# Nonpolar packing and charge pairing on a moth odorant binding protein

A surface that mixes nonpolar side chains, charged groups and exposed backbone makes competing demands on a binder. Its oily patches need to be covered, while any polar group that loses contact with water needs a partner at a suitable distance. The target here was such a surface on an odorant binding protein from the moth Dendrolimus, and the binder was a 70-residue miniprotein that presented two helices to it.

Target sequence: MQIHSSVSVFVVCAILFTGQTNCARTVVKAPPELAGPILETISACSRETKNNPERITSAMKENKVFEDDAFLKFIDCTFQKSGYAKPDGTLDIEKSVKVFPKNVDMKTVFENCNKDKGSTRVETTFKIYKCYQQTSPVQLVF

Starting binder sequence: NKKLLKAIDEMIEFLKRLVKYFQEYQEKMSNNGDNEEKEIQIRQDFFQFTFGILYYLEQEKEKIKEEEKQ

Co-folded model of the target and the binder:
């Protein structure tokens, strides 16, 4: 029996984990039929909130959570325009879990993160987004 | 300007279809791939690339619309 590179990545993350970087999460793919609508929404919201595409793509690729006003507005814009957030800024859990494979328990993650209320819709959705980035067992790719 | 706006709209629609087609192709071929990590990276790069193009196409469309209001 031989140890493969996948095991080596896991061991390295466990040994060197100091809270500086997130270990690689299991990657799951969004349904292809959602890619076009998601692309359109992210593009429109990036333009509307003056977040250049290089900034947004680095956030998506590296799982960065910027905390400036422009990024908070981008998160609010994308969640509202896509319909995955309710008007109060919390997630529509039933709709949101459909983005993920059925074998991933995202319902519990979203239920827990929906408890993170802010004083405004923008703040509420950002808190939930941050909770999702910190607690999701998977990384979604499009 | 109507011809230019129509051409931009057609490129946007083509790009959205291309994203869907590419990702359906990758889903179909995923079990035949030798390197899942490379397939994920290519999928991410393609989405990022198409996002960049779409962003600037939409920006150009808005510029043209603003010029038409003058």
């Amino acid at each position: 029996m031989q140890i493969h590179s996948s095991v080596s990545v896991f061991v390295v993350c466990a040994i060197l984990f100091t809270g500086q970087t997130n270990c690689a999460r299991t990657v799951v793919k969004a349904p292809p039929e959602l890619a076009g609508p998601i692309l359109e929404t992210i593009s429109a919201c990036s333009r509307e909130t003056k977040n250049n595409p290089e900034r947004i793509t680095s956030a998506m690729k590296e799982n960065k959570v910027f905390e400036d006003d422009a990024f908070l507005k981008f998160i609010d814009c994308t969640f509202q325009k896509s319909g995955y957030a309710k008007p109060d800024g919390t997630l529509d859990i039933e709709k949101s879990v459909k983005v993920f494979p059925k074998n991933v328990d995202m319902k519990t993650v979203f239920e827990n993160c929906n408890k993170d209320k802010g004083s405004t819709r923008v703040e509420t959705t950002f808190k939930i987004y941050k909770c999702y980035q910190q607690t999701s067992p998977v990384q979604l790719v499009f | 300007n109507k011809k230019l706006l129509k051409a931009i709209d057609e490129m946007i629609e083509f790009l959205k279809r291309l994203v869907k087609y590419f990702q359906e192709y990758q889903e179909k071929m995923s079990n035949n791939g030798d390197n899942e990590e490379k397939e994920i990276q290519i999928r991410q790069d393609f989405f990022q690339f198409t996002f960049g193009i779409l962003y600037y196409l939409e920006q150009e469309k808005e510029k043209i619309k603003e010029e038409e209001k003058q």

All structures were computed, and every effect came from comparing predicted interfaces, with nothing measured. Each variant carried one mutation in the binder and was compared with the reference, the best design up to that point.

## The second helix and the target's basic residues

Arg43→Leu was predicted to weaken binding greatly. In the starting design, this arginine on the binder's second helix lay against the target's Lys29 and Phe142 and donated hydrogen bonds to the backbone of Ala30 and Phe142. Leucine removed a positive charge from beside Lys29, but it cannot donate side-chain hydrogen bonds, and the variant could not be placed reliably on the target. The backbone bonds probably mattered more than the repulsion.

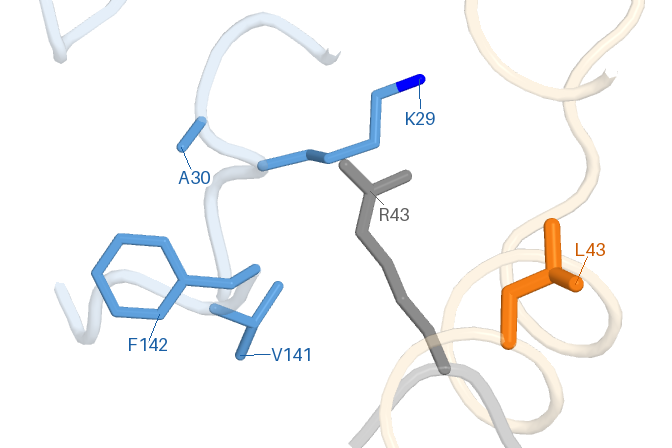
Arg43→Leu beside the target's Lys29, Ala30, Val141 and Phe142, with the old side chain in gray, the new one in orange and target residues in blue. Each close-up shows one of several predicted models, with close polar atoms joined by dashes; a bond that most other predictions lack is treated as absent in the text.

Arg43→Phe also brought a large predicted loss of binding. An aromatic ring might in principle have stacked with the target's Phe142 or accepted the charge of Lys29, yet no dependable complex emerged. Extra nonpolar bulk apparently did not replace arginine's reach and polar tip.

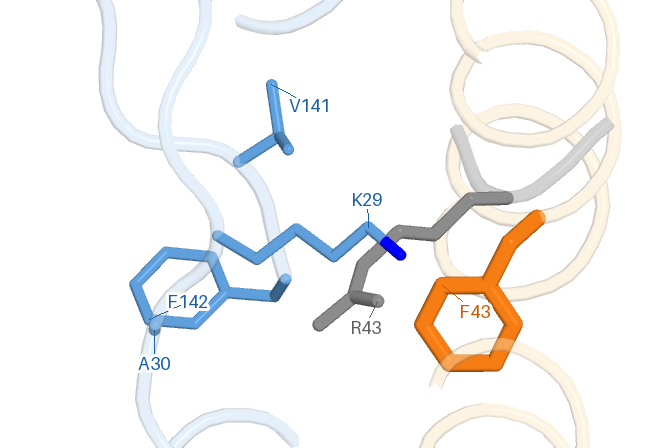
Arg43→Phe with the target's Lys29, Ala30, Val141 and Phe142.

Glu62→Asp, far along the same helix, was predicted to strengthen binding. Glutamate had only grazed the target's Arg47, whereas aspartate, one methylene shorter, formed a salt bridge with it. Since the charge was unchanged, the gain plausibly came from better placement of the carboxylate.

Contacts shifted elsewhere too. The binder's Lys16, Lys20 and Ile40 came to rest against the target's Gly36, Pro32 and Lys29, respectively, and the binder's Arg43 no longer brought its charge close to that of Lys29, while the binder's Gln23 lost a hydrogen bond to the target's backbone. This variant became the reference.

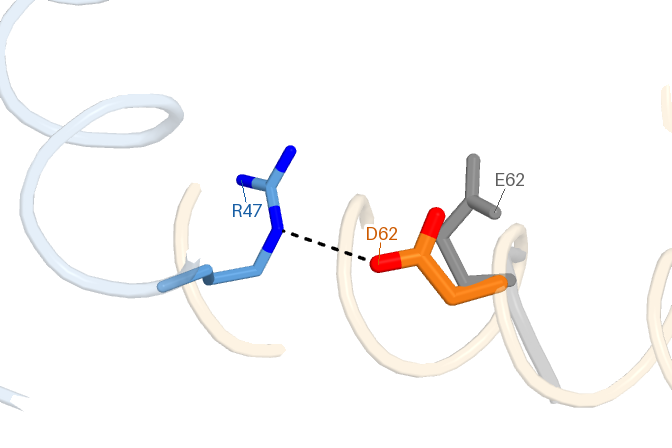
Glu62→Asp next to the target's Arg47.

## Around the target's Pro32 and its nonpolar patch

Gln23→Asn, in the binder's first helix, was predicted to weaken binding. Both amides lay against the target's Pro32, so the direct contact did not explain the difference. The binder's Lys20, however, lost its contacts with the target's Pro32 and Glu33, and new polar bonds to the target's Lys29 evidently did not compensate. The shorter side chain may have changed how the helix was seated.

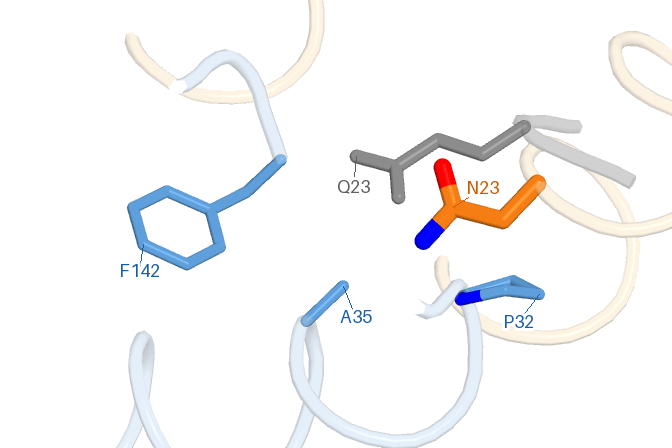
Gln23→Asn near the target's Pro32, Ala35 and Phe142.

Weaker binding was also predicted for Phe47→Trp. This phenylalanine, in the binder's second helix, sat among the target's Ile38, Leu39, Ile42 and Phe142. Tryptophan kept those neighbors and reached Met60 as well, while the binder's Val19 lost touch with the target's Leu39. The added contact was no guide to the outcome; perhaps the larger indole fitted the patch only by displacing its surroundings.

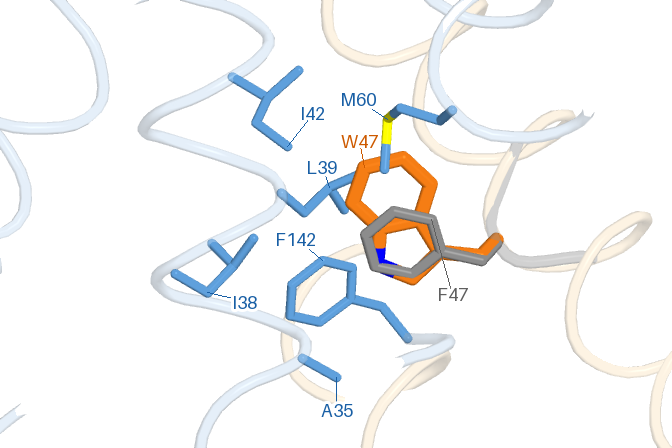
Phe47→Trp among the target's Ala35, Ile38, Leu39, Ile42, Met60 and Phe142.

With Gln23→Leu, the prediction was again for weaker binding. Leucine kept the contact with the target's Pro32 and added one with Phe142, but the binder's Lys20 left Pro32 and its Phe47 left the target's Ile38. The binder's Glu13 and Arg43 also came near like charges on the target, Glu40 and Lys29. Leucine and asparagine both branch closer to the backbone than glutamine does, which suggested that side-chain shape mattered here.

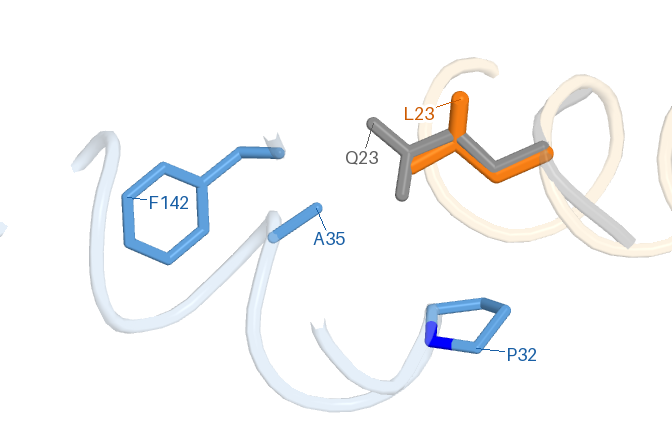
Gln23→Leu near the target's Pro32, Ala35 and Phe142.

Leu54→Lys was predicted to weaken binding severely. The binder's leucine had rested on the target's Leu39, and with lysine there the complex had no well-defined arrangement. Although the target's Glu40 was nearby, the likely cost was that of forcing a charged, strongly hydrated group onto a nonpolar surface.

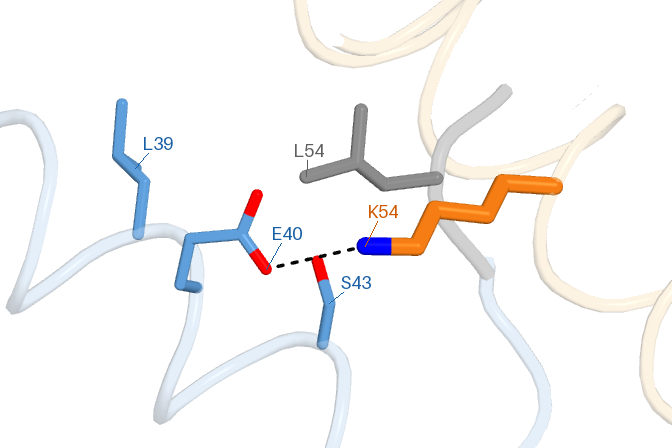
Leu54→Lys beside the target's Leu39, Glu40 and Ser43.

## The polar rim

Asp45→Gln was predicted to leave binding essentially unchanged. The aspartate, on the binder's second helix, had formed a salt bridge with the target's Lys61, and glutamine made no lasting contact in its place. Ion pairs exposed to water often gain little over the separately hydrated charges, which may have been the case here. The reference kept Asp45.

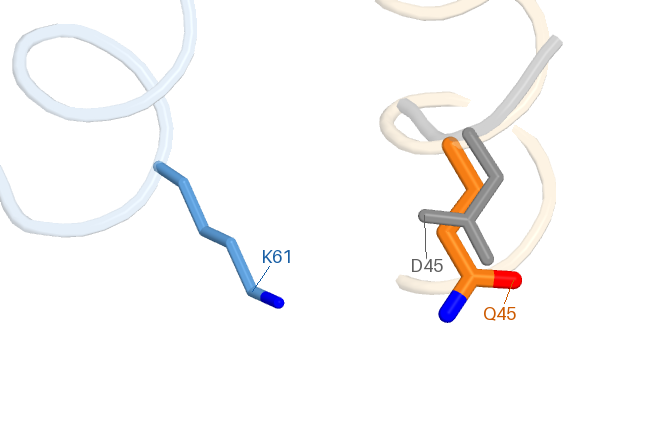
Asp45→Gln next to the target's Lys61.

For Lys16→Ser, the predicted weakening was large. This lysine in the binder's first helix had lain across the target's Gly36 and formed a salt bridge with Glu40. Serine has neither the length nor the charge for those roles, and the variant's position on the target became uncertain. The mutation did not separate the two roles, and serine's lower preference for helices could also have contributed.

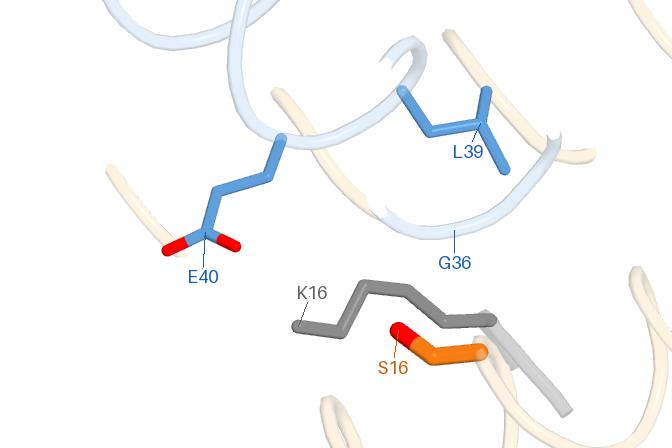
Lys16→Ser, with the variant laid onto the earlier design's pose, beside the target's Gly36, Leu39 and Glu40.

Glu27→Tyr, further along the first helix, was predicted to weaken binding. Glutamate had touched the target's Lys29 and Pro32; tyrosine kept Pro32, gave up Lys29 and formed a hydrogen bond with Glu33. Meanwhile the binder's Lys16, Val19 and Lys20 lost their packing against the target's Gly36, Leu39 and Pro32. The bulky ring seemed to gain a local bond at the expense of the fit along the helix.

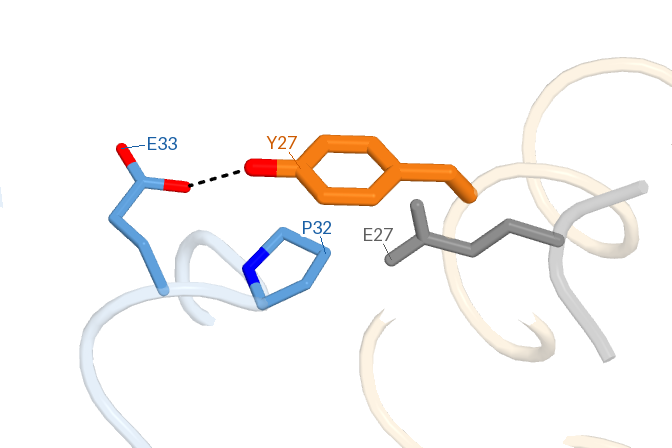
Glu27→Tyr, with the old binder laid onto the new pose, near the target's Pro32 and Glu33.

Stronger binding was predicted for Glu58→Asp, in the binder's second helix. In the reference, glutamate lay against the target's Arg47 and formed a salt bridge with it. Aspartate preserved both interactions and added a hydrogen bond to the target's Ser43, so the shorter side chain appeared to hold its carboxylate within reach of both partners. This variant, carrying Asp58 and Asp62, became the reference.

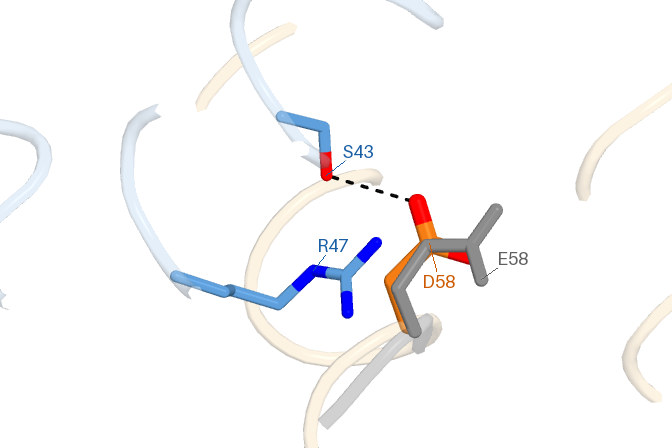
Glu58→Asp with the target's Ser43 and Arg47.

## Facing the target's Ala30 and Phe142

Arg43→Leu, made in the new reference, was again predicted to weaken binding greatly. Here the binder's arginine lay against the target's Lys29 and Phe142 and was hydrogen bonded to the backbone of Ala30. With leucine, no trustworthy placement was found, so the aspartates further along the helix did not make up for its loss.

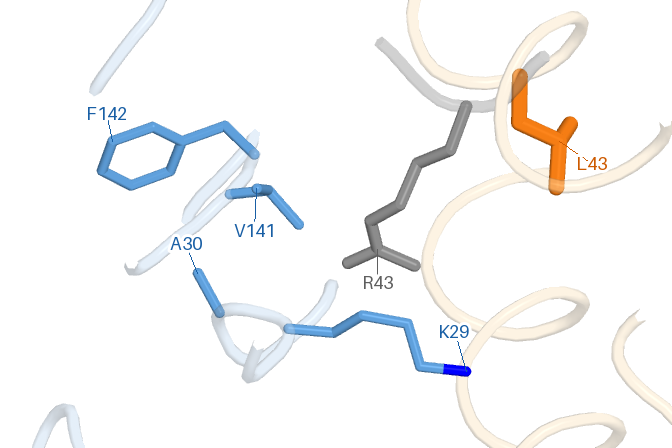
Arg43→Leu, with the variant laid onto the earlier design's pose, near the target's Lys29, Ala30, Val141 and Phe142.

Arg43→Val likewise gave a steep predicted drop in binding. The small, branched side chain only brushed the target's Phe142 and reached neither Lys29 nor Ala30, and the binder's Ile40 also lost contact with Lys29. Nonpolar replacements of three sizes had now fared badly, consistent with a need for a long hydrogen-bond donor at this position.

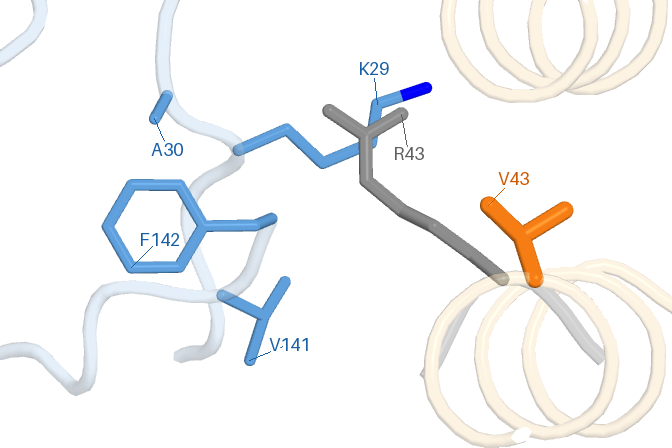
Arg43→Val with the target's Lys29, Ala30, Val141 and Phe142.

## The first helix and the adjoining loop

Glu27→Asn was predicted to weaken binding sharply. Where glutamate had rested on the target's Pro32, asparagine made only glancing contact with Pro32 and Lys29. The binder's Ile40 withdrew from the target's Lys29 and Val141, and the charge of the binder's Arg43 came close to that of Lys29. Both this mutation and the earlier tyrosine removed a negative charge, so glutamate may have helped to offset these basic residues as well as supplying a suitable shape.

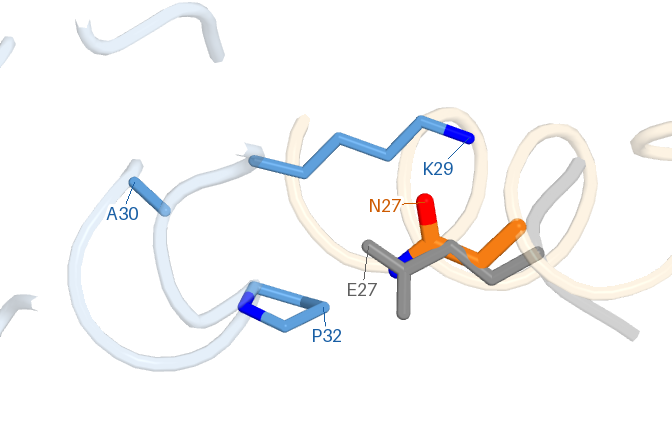
Glu27→Asn near the target's Lys29, Ala30 and Pro32.

A large predicted loss also followed Gln26→Asn. Neither side chain at this binder position made a persistent contact with the target, and the changes elsewhere, including a new salt bridge from the binder's Glu39 to the target's Lys29, did not account for the result. Asparagine is less suited to helices than glutamine, so an effect on the binder's own fold was possible.

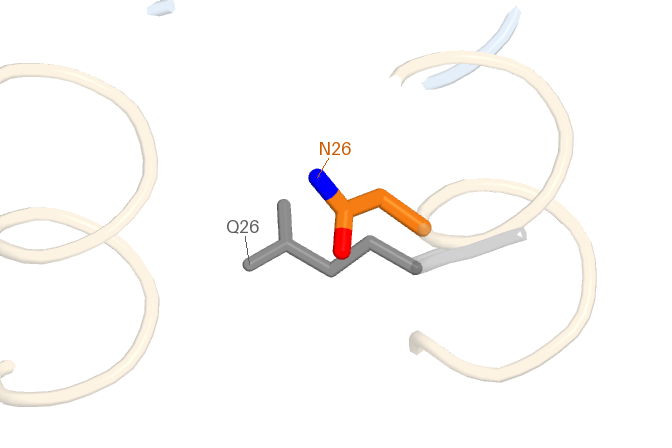
Gln26→Asn, with the old binder laid onto the new pose and no target residue close enough to be drawn.

Ser30→Glu, in the loop between the binder's helices, was predicted to weaken binding greatly. Neither serine nor glutamate engaged the target consistently, and the contacts offered no explanation. A change in the loop's preferred shape was one conjecture.

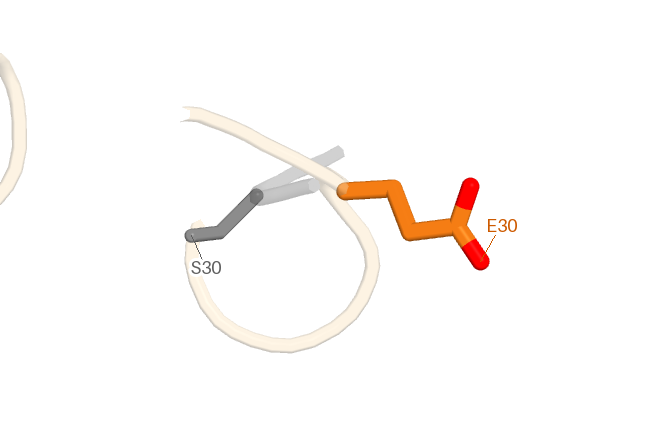
Ser30→Glu, with no target residue close enough to be drawn.

Gln23→Asn, repeated in this reference, was predicted to weaken binding by a wide margin. Asparagine kept the contact with the target's Pro32, and both it and the binder's Arg43 gained hydrogen bonds to the backbone of the target's Phe142. Those gains left the outcome unexplained, although it agreed with the earlier preference for glutamine's longer side chain.

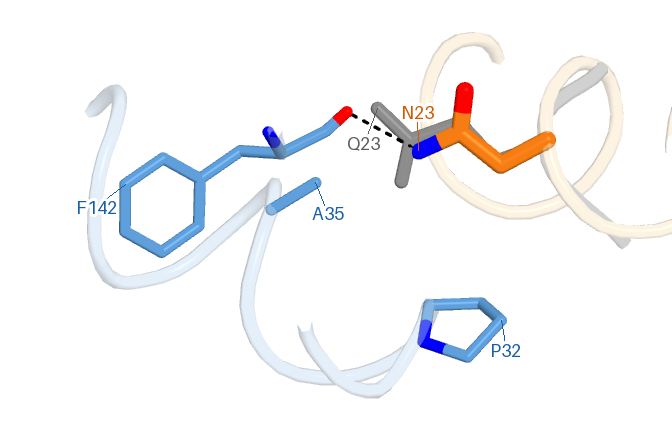
Gln23→Asn with the target's Pro32, Ala35 and Phe142.

## What the site favored

The best design overall carried Glu58→Asp and Glu62→Asp. Its interface was modelled with confidence, and it was predicted to bind far more strongly than the starting design.

Final binder sequence: NKKLLKAIDEMIEFLKRLVKYFQEYQEKMSNNGDNEEKEIQIRQDFFQFTFGILYYLDQEKDKIKEEEKQ

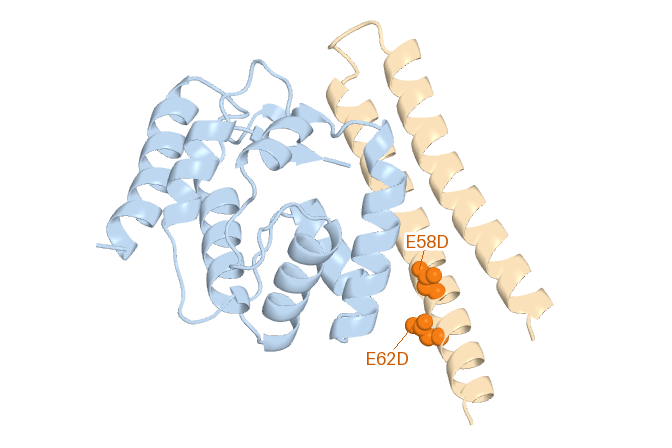
The whole final complex, with the target in pale blue, the binder in pale orange and the side chains that differ from the start as orange spheres.

The predictions favored a nonpolar center on the binder's second helix. Phenylalanine was preferred to tryptophan at position 47, over the target's Ile38, Leu39, Ile42, Met60 and Phe142, and leucine to lysine at position 54, against Leu39. The binder's Phe51 and Tyr55 extended this surface toward the target's Pro53, though neither was varied.

Around that center, the predictions favored polar side chains of particular lengths. Short acids at binder positions 58 and 62 suited the target's Arg47, with Asp58 also reaching the target's Ser43. Long basic residues suited binder position 43, at the backbone of the target's Ala30, and position 16, across the target's Gly36 to Glu40. The binder's Gln23 and Glu27 were the preferred partners for the target's Pro32, while the salt bridge from the binder's Asp45 appeared dispensable.

The changes to avoid, by these predictions, were nonpolar residues at binder position 43, a positive charge at 54, serine at 16, extra bulk at 27 or 47, leucine at 23 and asparagine at 23 or 27. The binder's Gln26 and Ser30 were also best retained, even though neither held a lasting contact with the target.